# Antibody Fv Mutations at a Charged, Ridged Face of a CARD Domain

The target was a CARD domain-containing protein from Euacanthomorphacea, the spiny-rayed fishes and their relatives. CARD domains are small helical bundles that commonly assemble signalling complexes by binding one another. The site posed a mixed chemical problem. Acidic side chains (E33, D75, E79, E82, E83) lay close to basic ones (R37, K93, K94), and between them sat greasy or flat surfaces at F12, I76, P86 and F87. A binder therefore had to match charge and bury hydrophobic surface within a small area.

All effects described here are expectations from a structure prediction model, and real binding may differ.

Target sequence: LSCSPGTLNKHFVDKHRTALIQRVSTVPSLLDELLVRGVIKQEGYNTVMAQATSQAMMRELYKGPLNACGSSGKDIFYEILEELEPFLISDLKKL

The binder was an antibody Fv, numbered sequentially along each chain.

Starting design: VH: EVQLVESGGGLIQPGGSLRLSCVVSGFTLGIRNLSWIRQAPGKGLEWVSVIYAAKQTQYADSVKGRFTISRDSSQNTLYLQMNSLRAEDTAVYYCARLSYRGNAWGQGTLVTVSS VL: DIQMTQSPSPLSASVGDRVTITCQASQDIFEFLNWYQQKPGKAPKLLIHDAYFQAAGVPSRFSGSGSGTDFTFTISSLQPEDIATYYCQQKYLLQMTFGGGTKVEIK

Here is the predicted structure of the unmutated complex.
Amino acid sequence: LSCSPGTLNKHFVDKHRTALIQRVSTVPSLLDELLVRGVIKQEGYNTVMAQATSQAMMRELYKGPLNACGSSGKDIFYEILEELEPFLISDLKKL
Amino acid sequence: EVQLVESGGGLIQPGGSLRLSCVVSGFTLGIRNLSWIRQAPGKGLEWVSVIYAAKQTQYADSVKGRFTISRDSSQNTLYLQMNSLRAEDTAVYYCARLSYRGNAWGQGTLVTVSS
Amino acid sequence: DIQMTQSPSPLSASVGDRVTITCQASQDIFEFLNWYQQKPGKAPKLLIHDAYFQAAGVPSRFSGSGSGTDFTFTISSLQPEDIATYYCQQKYLLQMTFGGGTKVEIK
Repeated sequence: LSCSPGTLNKHFVDKHRTALIQRVSTVPSLLDELLVRGVIKQEGYNTVMAQATSQAMMRELYKGPLNACGSSGKDIFYEILEELEPFLISDLKKL
Repeated sequence: EVQLVESGGGLIQPGGSLRLSCVVSGFTLGIRNLSWIRQAPGKGLEWVSVIYAAKQTQYADSVKGRFTISRDSSQNTLYLQMNSLRAEDTAVYYCARLSYRGNAWGQGTLVTVSS
Repeated sequence: DIQMTQSPSPLSASVGDRVTITCQASQDIFEFLNWYQQKPGKAPKLLIHDAYFQAAGVPSRFSGSGSGTDFTFTISSLQPEDIATYYCQQKYLLQMTFGGGTKVEIK
């Protein structure tokens, strides 16, 4: 999402990876949006959707498509999270 | 391309009610996070309300309990129901998407609350 | 809620001047701050998001910096078309707030 001048910062979605894996509940909707906005391809979508639980889906998303997508893709992922999980994102901003 | 068109402004007496509409169109627009922002004549911007894709809502403290944001997905329209209007509610009301990807504002509709 | 205090307001400068506007938040908002430009009679336009990043199509003379409670917006060389009012806006809380605005005028 952002970085501070003069230091290397983790992207917000990487900083809060553990909490996002545990707390994001509507993963199919998230994946639909990531596909529509071009962050992930159909193959990545299918692989993540094949996982049995929300937590497993989120882990697979981080391991594959998000690991490959660069800073721009993570910005889009954050925007989708703000739209679908506004209270979760608000909580995480406070940490 | 996203377009937002507000309507429903006008002159109303204090204590009255008014409903604003914002018709939304565009290639990327689903029913997502949409906000109302107002600007009193000669004054600054004041955020009023937001509705999220999950239909959760938030309001500025100055309007909480008097204003209600809603949407009608069949008509792709955002609404602001304004009750118990006060002189300080006089403003141009903008409908906007405030995200940085696809930031977009309407041209505004004037609401005047005057006795 | 979070109060946003902008200064100066108003501001007069000459074409070519470096213009600096500051915004102070009443609490730590990290980098969750935007800057908007509003020309007379027009709707606002996003210039800077997340304290630092230019929105699409925004000229390079516009920049932002800061974190925490103190933020700065800079126009490196003021142009006549930059006559406008500039607003900061925090997006840290779900209840968003704008600063009071800084009207930039040409001397």

In this design, VH Y52 packed on target P86, VH Q56 on F87, and VH S99 and R101 engaged E79. On the other chain, VL F32 packed on F12 and K93, VL Y92 on K93 and K94, and VL L94 on P86, F87 and S90. Each mutant below was compared with the current lead.

## VH Y52T

VH Y52, in CDR-H2, laid its aromatic ring against target P86. The mutation replaced it with a small, polar threonine. VH Y52T, when placed in the starting design, was predicted to shift binding strongly in the unfavorable direction, and the lead was unchanged. The threonine had no reliable modelled placement. It probably offered too little surface to replace the ring on proline.

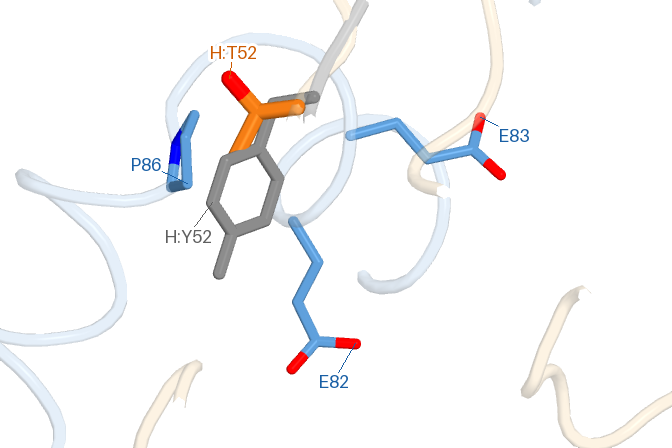
Close-up of VH Y52T laid onto the earlier design's pose, with the old side chain in gray, the new one in orange and target residues E82, E83 and P86 in blue. Each close-up shows one of several predicted models, with close polar atoms joined by dashes; a bond that most other predictions lack is treated as absent in the text.

## VH R101L

VH R101, in CDR-H3, hydrogen-bonded to target S72 and packed on I76 and E79. The mutation exchanged this long cation for leucine. The grip of the R101L mutant on the target was predicted to tighten, and it became the current lead. L101 kept the packing on I76 and E79, added R37, and made a backbone hydrogen bond to R37. A greasy side chain probably suited I76 well enough to repay the lost bond to S72. Nearby, VL F32 moved from F12 to Y78.

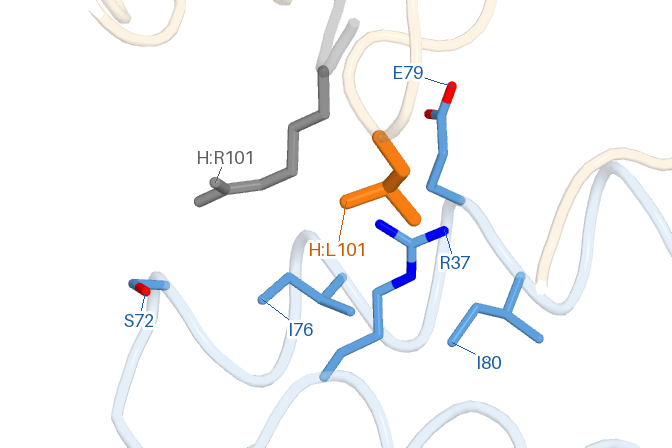
Close-up of VH R101L with target residues R37, S72, I76, E79 and I80.

## VH R32L

VH R32, in CDR-H1, formed a salt bridge with target E33 in the current lead. Leucine removed the charge. Introducing R32L was predicted to keep the binder's affinity about where it was, so the mutation was not carried forward. L32 made only slight contact with E83. The salt bridge had perhaps contributed little overall.

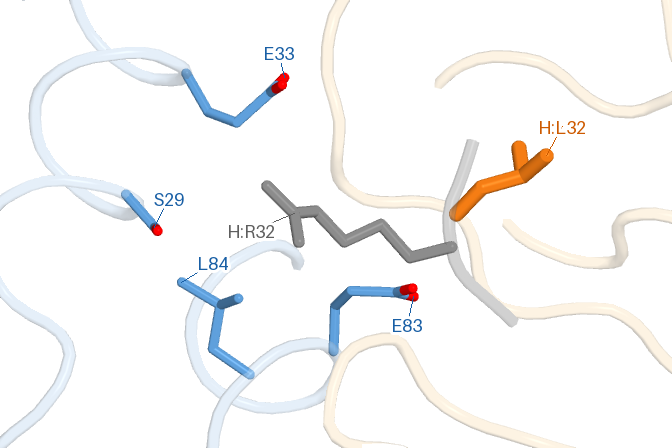
Close-up of VH R32L with target residues S29, E33, E83 and L84.

## VH L101E

VH L101 packed on target R37, I76 and E79, with a backbone hydrogen bond to R37. The mutation placed a negative charge there. The predicted effect of L101E on binding was strongly detrimental, and leucine stayed. The glutamate could not be placed with confidence. Its charge was probably unwelcome beside E79, although R37 was also near.

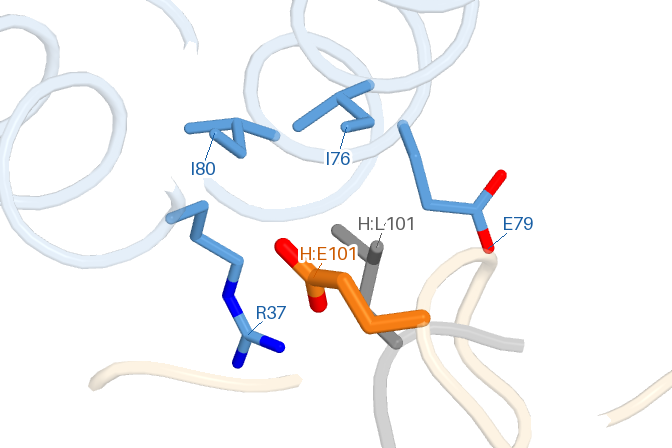
Close-up of VH L101E laid onto the earlier design's pose, with target residues R37, I76, E79 and I80.

## VH Q58A

VH Q58, toward the end of CDR-H2, only grazed target F87. Alanine cut the side chain back to a methyl group. VH Q58A, when placed in the current lead, was predicted to shift binding unfavorably, and it was set aside. A58 had no steady contact with the target. Losing so slight a touch did not fully explain the result.

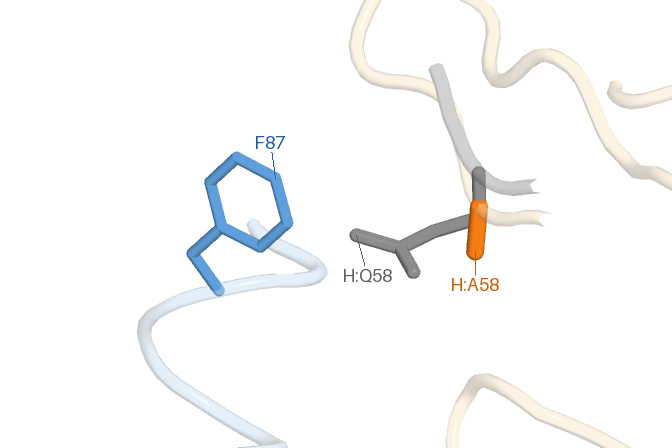
Close-up of VH Q58A with target residue F87.

## VL K91R

VL K91, in CDR-L3, formed a salt bridge with target E79, while its backbone hydrogen-bonded to K93. Arginine preserved the positive charge on a larger head group. The grip of the K91R mutant was predicted to tighten, and the mutation joined VH R101L in the current lead. R91 bridged both E79 and E82, though the backbone bond to K93 was no longer seen. Engaging two acids instead of one was the likely benefit.

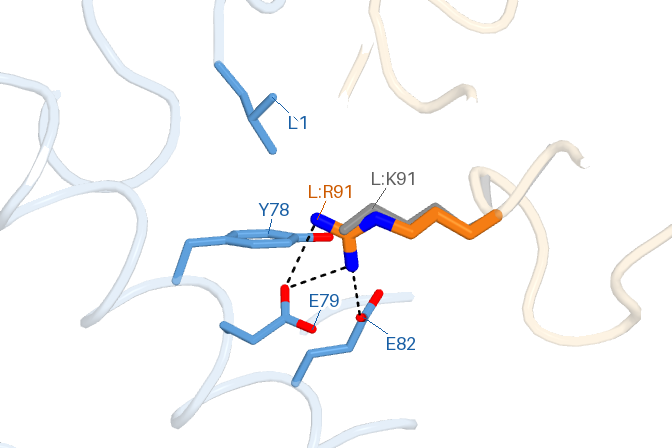
Close-up of VL K91R with target residues L1, Y78, E79 and E82.

## VH R32K

VH R32 still formed its salt bridge with target E33, with the like charge of R37 close by. Lysine was the conservative exchange, one cation for another. Introducing R32K was predicted to leave affinity about the same, and arginine was retained. K32 kept both the salt bridge and the unfavorable neighbor. Since the uncharged R32L had also been neutral, this position seemed tolerant.

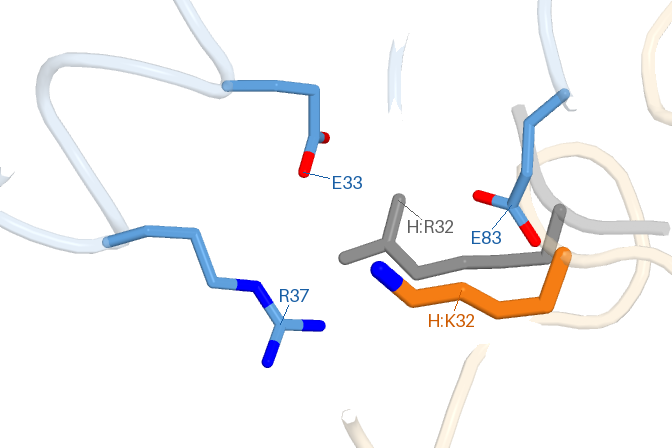
Close-up of VH R32K with target residues E33, R37 and E83.

## VH L101V with VL D50N

This mutant paired two mutations. VH L101, packed on target R37, I76 and E79, became the shorter valine. VL D50, in CDR-L2, sat near E79 with the same negative charge and became neutral asparagine. The predicted effect of the pair was strongly detrimental, and neither was kept. V101 packed only on I76, N50 had no steady contact, and the pose shifted. VH Y52 and R97 lost their contacts with E83, as VH S99 did with E79. Valine's smaller surface may have contributed, but the pair could not be separated here.

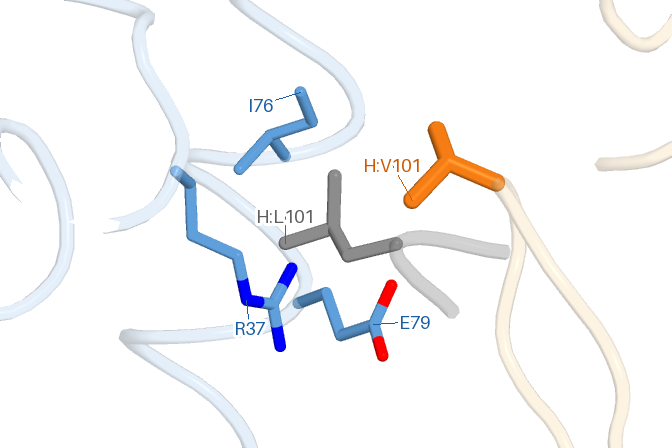
Close-up of VH L101V with the old binder laid onto the new pose, showing target residues R37, I76 and E79.

## VL L94V

VL L94, in CDR-L3, packed on target P86, F87 and S90. Valine was also greasy but shorter. VL L94V, when placed in the current lead, was predicted to shift binding strongly in the unfavorable direction, so leucine remained. V94 scarcely met S90, and the pose shifted, with VH Y52 losing E83 and VH Q56 losing P86. The shorter side chain probably filled the space beside P86 and F87 poorly.

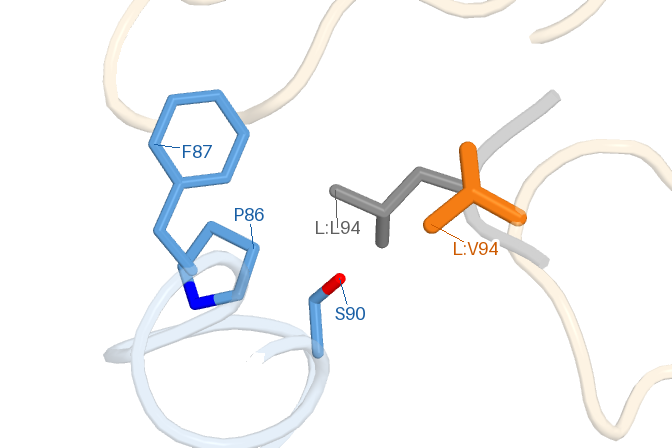
Close-up of VL L94V with target residues P86, F87 and S90.

## VL L94A

The same leucine, still packed on target P86, F87 and S90, was next reduced to alanine. The grip of the L94A mutant was predicted to loosen greatly, and the lead did not change. The model gave A94 no dependable position. Like valine, alanine probably had too little bulk for this greasy patch.

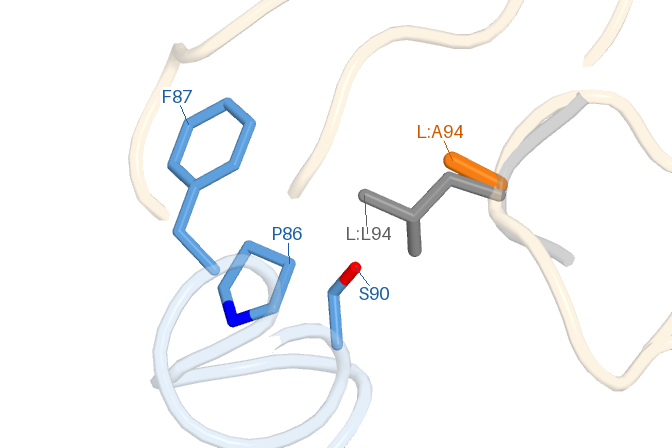
Close-up of VL L94A with target residues P86, F87 and S90.

## VL D50S

VL D50 lay near target E79, a pairing of like charges that would ordinarily be unfavorable. Serine removed the charge and shortened the side chain. Introducing D50S was predicted to lower the binder's affinity by a large margin, and aspartate stayed. S50 touched nothing steadily, and VH Y52 lost its packing on E83. The direct contacts did not explain why relieving the apparent repulsion failed to help.

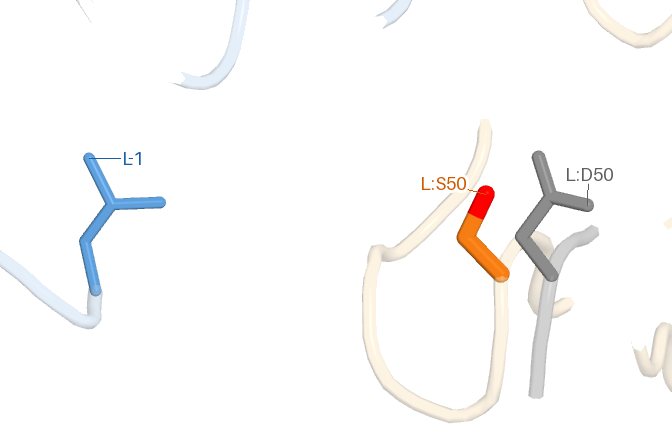
Close-up of VL D50S with target residue L1.

## VH A53S with VL L94G

Two mutations were combined. VH A53, in CDR-H2, slightly touched target E83 and L84, and became serine. VL L94, packed on P86, F87 and S90, became glycine, which has no side chain to pack. The predicted effect of the pair was strongly detrimental, and neither entered the lead. Neither new residue was placed with confidence. The loss of bulk at position 94 was a plausible cause, but A53S was not tested separately.

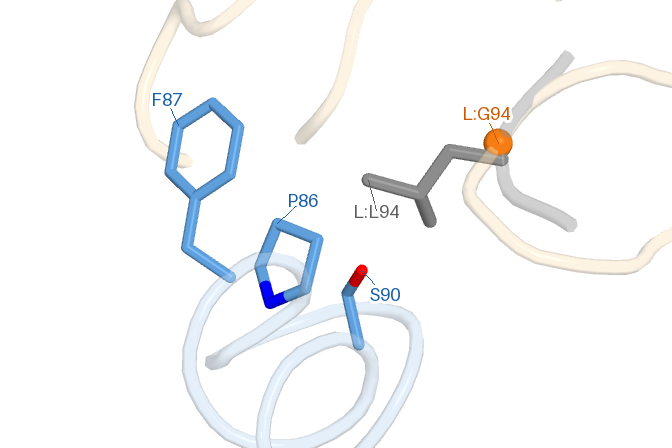
Close-up of VL L94G with target residues P86, F87 and S90.

## VH Y52E with VL E31F

VH Y52, which packed on target E83 and P86 in the current lead, became glutamate. In the same mutant, VL E31, in CDR-L1 and without steady target contact, became phenylalanine. The pair, when placed in the current lead, was predicted to shift binding strongly in the unfavorable direction, and both were dropped. Neither new side chain had a trustworthy placement. A negative charge facing E83 was a likely problem, though the part played by E31F remained unknown.

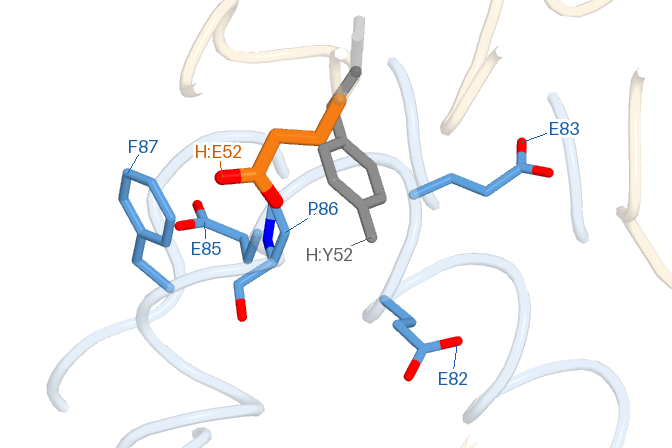
Close-up of VH Y52E laid onto the earlier design's pose, with target residues E82, E83, E85, P86 and F87.

## VH Y52L

The same tyrosine, on target E83 and P86, was then replaced by leucine, which is greasy but not aromatic. The grip of the Y52L mutant was predicted to loosen greatly, and tyrosine was retained. L52 had no confident position. Hydrophobicity alone was apparently not enough here, and the aromatic ring probably mattered.

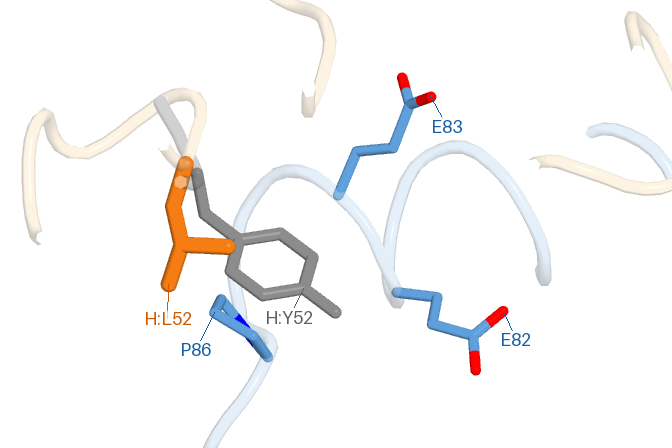
Close-up of VH Y52L with target residues E82, E83 and P86.

## VL D50N

VL D50, near target E79, was changed to asparagine by itself, a swap close in size that removed the charge. Introducing D50N was predicted to lower affinity by a large margin, and aspartate stayed. N50 only brushed D75, while VH Y52 lost E83 and VH S99 lost E79. The reason was unclear from the contacts. The result did show that the earlier pairing with L101V could have failed through D50N alone.

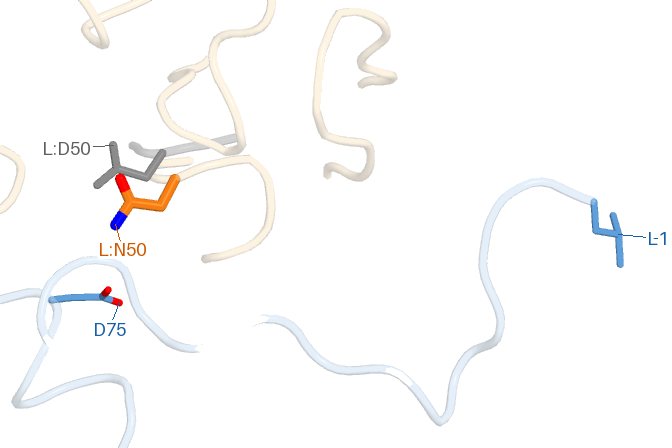
Close-up of VL D50N with target residues L1 and D75.

## VH Q56L with VL E31V

VH Q56, in CDR-H2, packed on target P86 and F87 and became leucine, while VL E31, without steady contact, became valine. The predicted effect of the pair was detrimental, and the lead was left as it was. L56 still packed on P86 and F87, V31 still touched nothing steadily, and the pose shifted. The contacts did not account for the loss or assign it to either mutation.

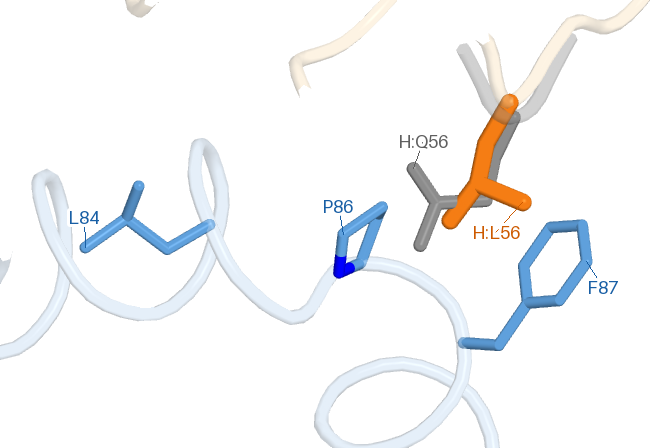
Close-up of VH Q56L with target residues L84, P86 and F87.

## VH I31K with VL F32W

VH I31, in CDR-H1, barely met target E33 and E83, and became lysine. VL F32, in CDR-L1, packed on Y78 and K93, and became the larger aromatic tryptophan. The pair, when placed in the current lead, was predicted to shift binding strongly in the favorable direction, and both were carried forward. K31 formed a salt bridge with E33, and W32 packed on P5, G6, F12, Y78 and K93. The pose shifted: VH N33 hydrogen-bonded to the backbone of E82, and VH A53 and A54 engaged E83, while VH R32 lost its salt bridge with E33. Opposite charge and a broader aromatic surface were both plausible causes, but their shares were not separated.

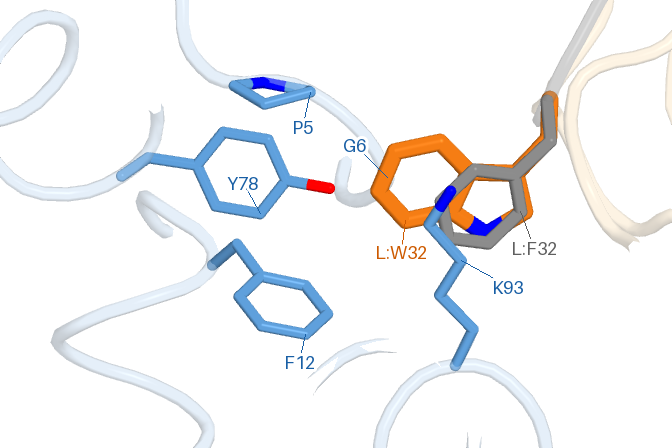
Close-up of VL F32W with the old binder laid onto the new pose, showing target residues P5, G6, F12, Y78 and K93.

## The best design

This mutant was the best overall, and its binding was predicted to be far better than that of the starting design. It carried VH I31K and R101L with VL F32W and K91R.

Final design: VH: EVQLVESGGGLIQPGGSLRLSCVVSGFTLGKRNLSWIRQAPGKGLEWVSVIYAAKQTQYADSVKGRFTISRDSSQNTLYLQMNSLRAEDTAVYYCARLSYLGNAWGQGTLVTVSS VL: DIQMTQSPSPLSASVGDRVTITCQASQDIFEWLNWYQQKPGKAPKLLIHDAYFQAAGVPSRFSGSGSGTDFTFTISSLQPEDIATYYCQQRYLLQMTFGGGTKVEIK

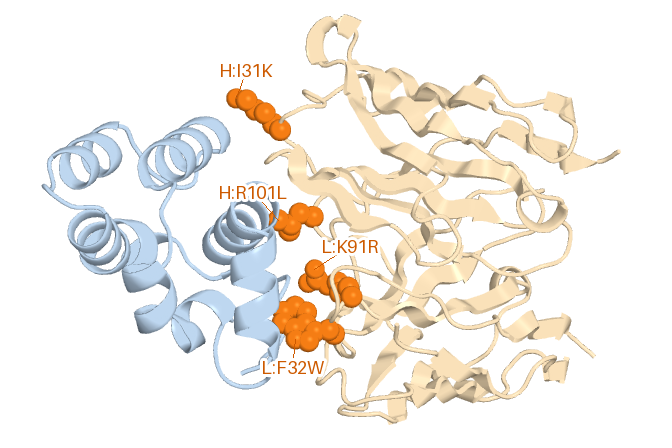
The whole final complex, with the target in pale blue, the binder in pale orange and the side chains that differ from the start as orange spheres.

## What this target wants from a binder

The predictions favored greasy or aromatic side chains over the target's flat patches and positive charge beside its acids. At VH 52, tyrosine against P86 was the clear preference: threonine and leucine each failed alone, and glutamate failed in a pair. At VL 94, leucine was favored against F87 and S90, since valine and alanine were both much worse, as was glycine in a pair. At VH 101, leucine beside I76 and E79 was preferred to arginine and strongly to glutamate, while valine was tested only alongside a harmful partner.

Among the charged positions, arginine at VL 91 was favored over lysine near E79 and E82. Lysine at VH 31, facing E33, and tryptophan at VL 32, spanning P5 to K93, were favored together, with their separate merits unresolved. VH 32 accepted arginine, lysine or leucine with little predicted change, at least before VH I31K was introduced.

Some advice rested on outcome more than mechanism. Aspartate at VL 50 was best left alone, because serine and asparagine were both much worse for reasons the contacts did not reveal. VH Q58 was also better kept than cut to alanine, and VH Q56L remained doubtful because it was tested only with VL E31V. Overall, the predictions advised against trimming the side chains that covered P86 and F87, and against placing new negative charge near E79 or E83.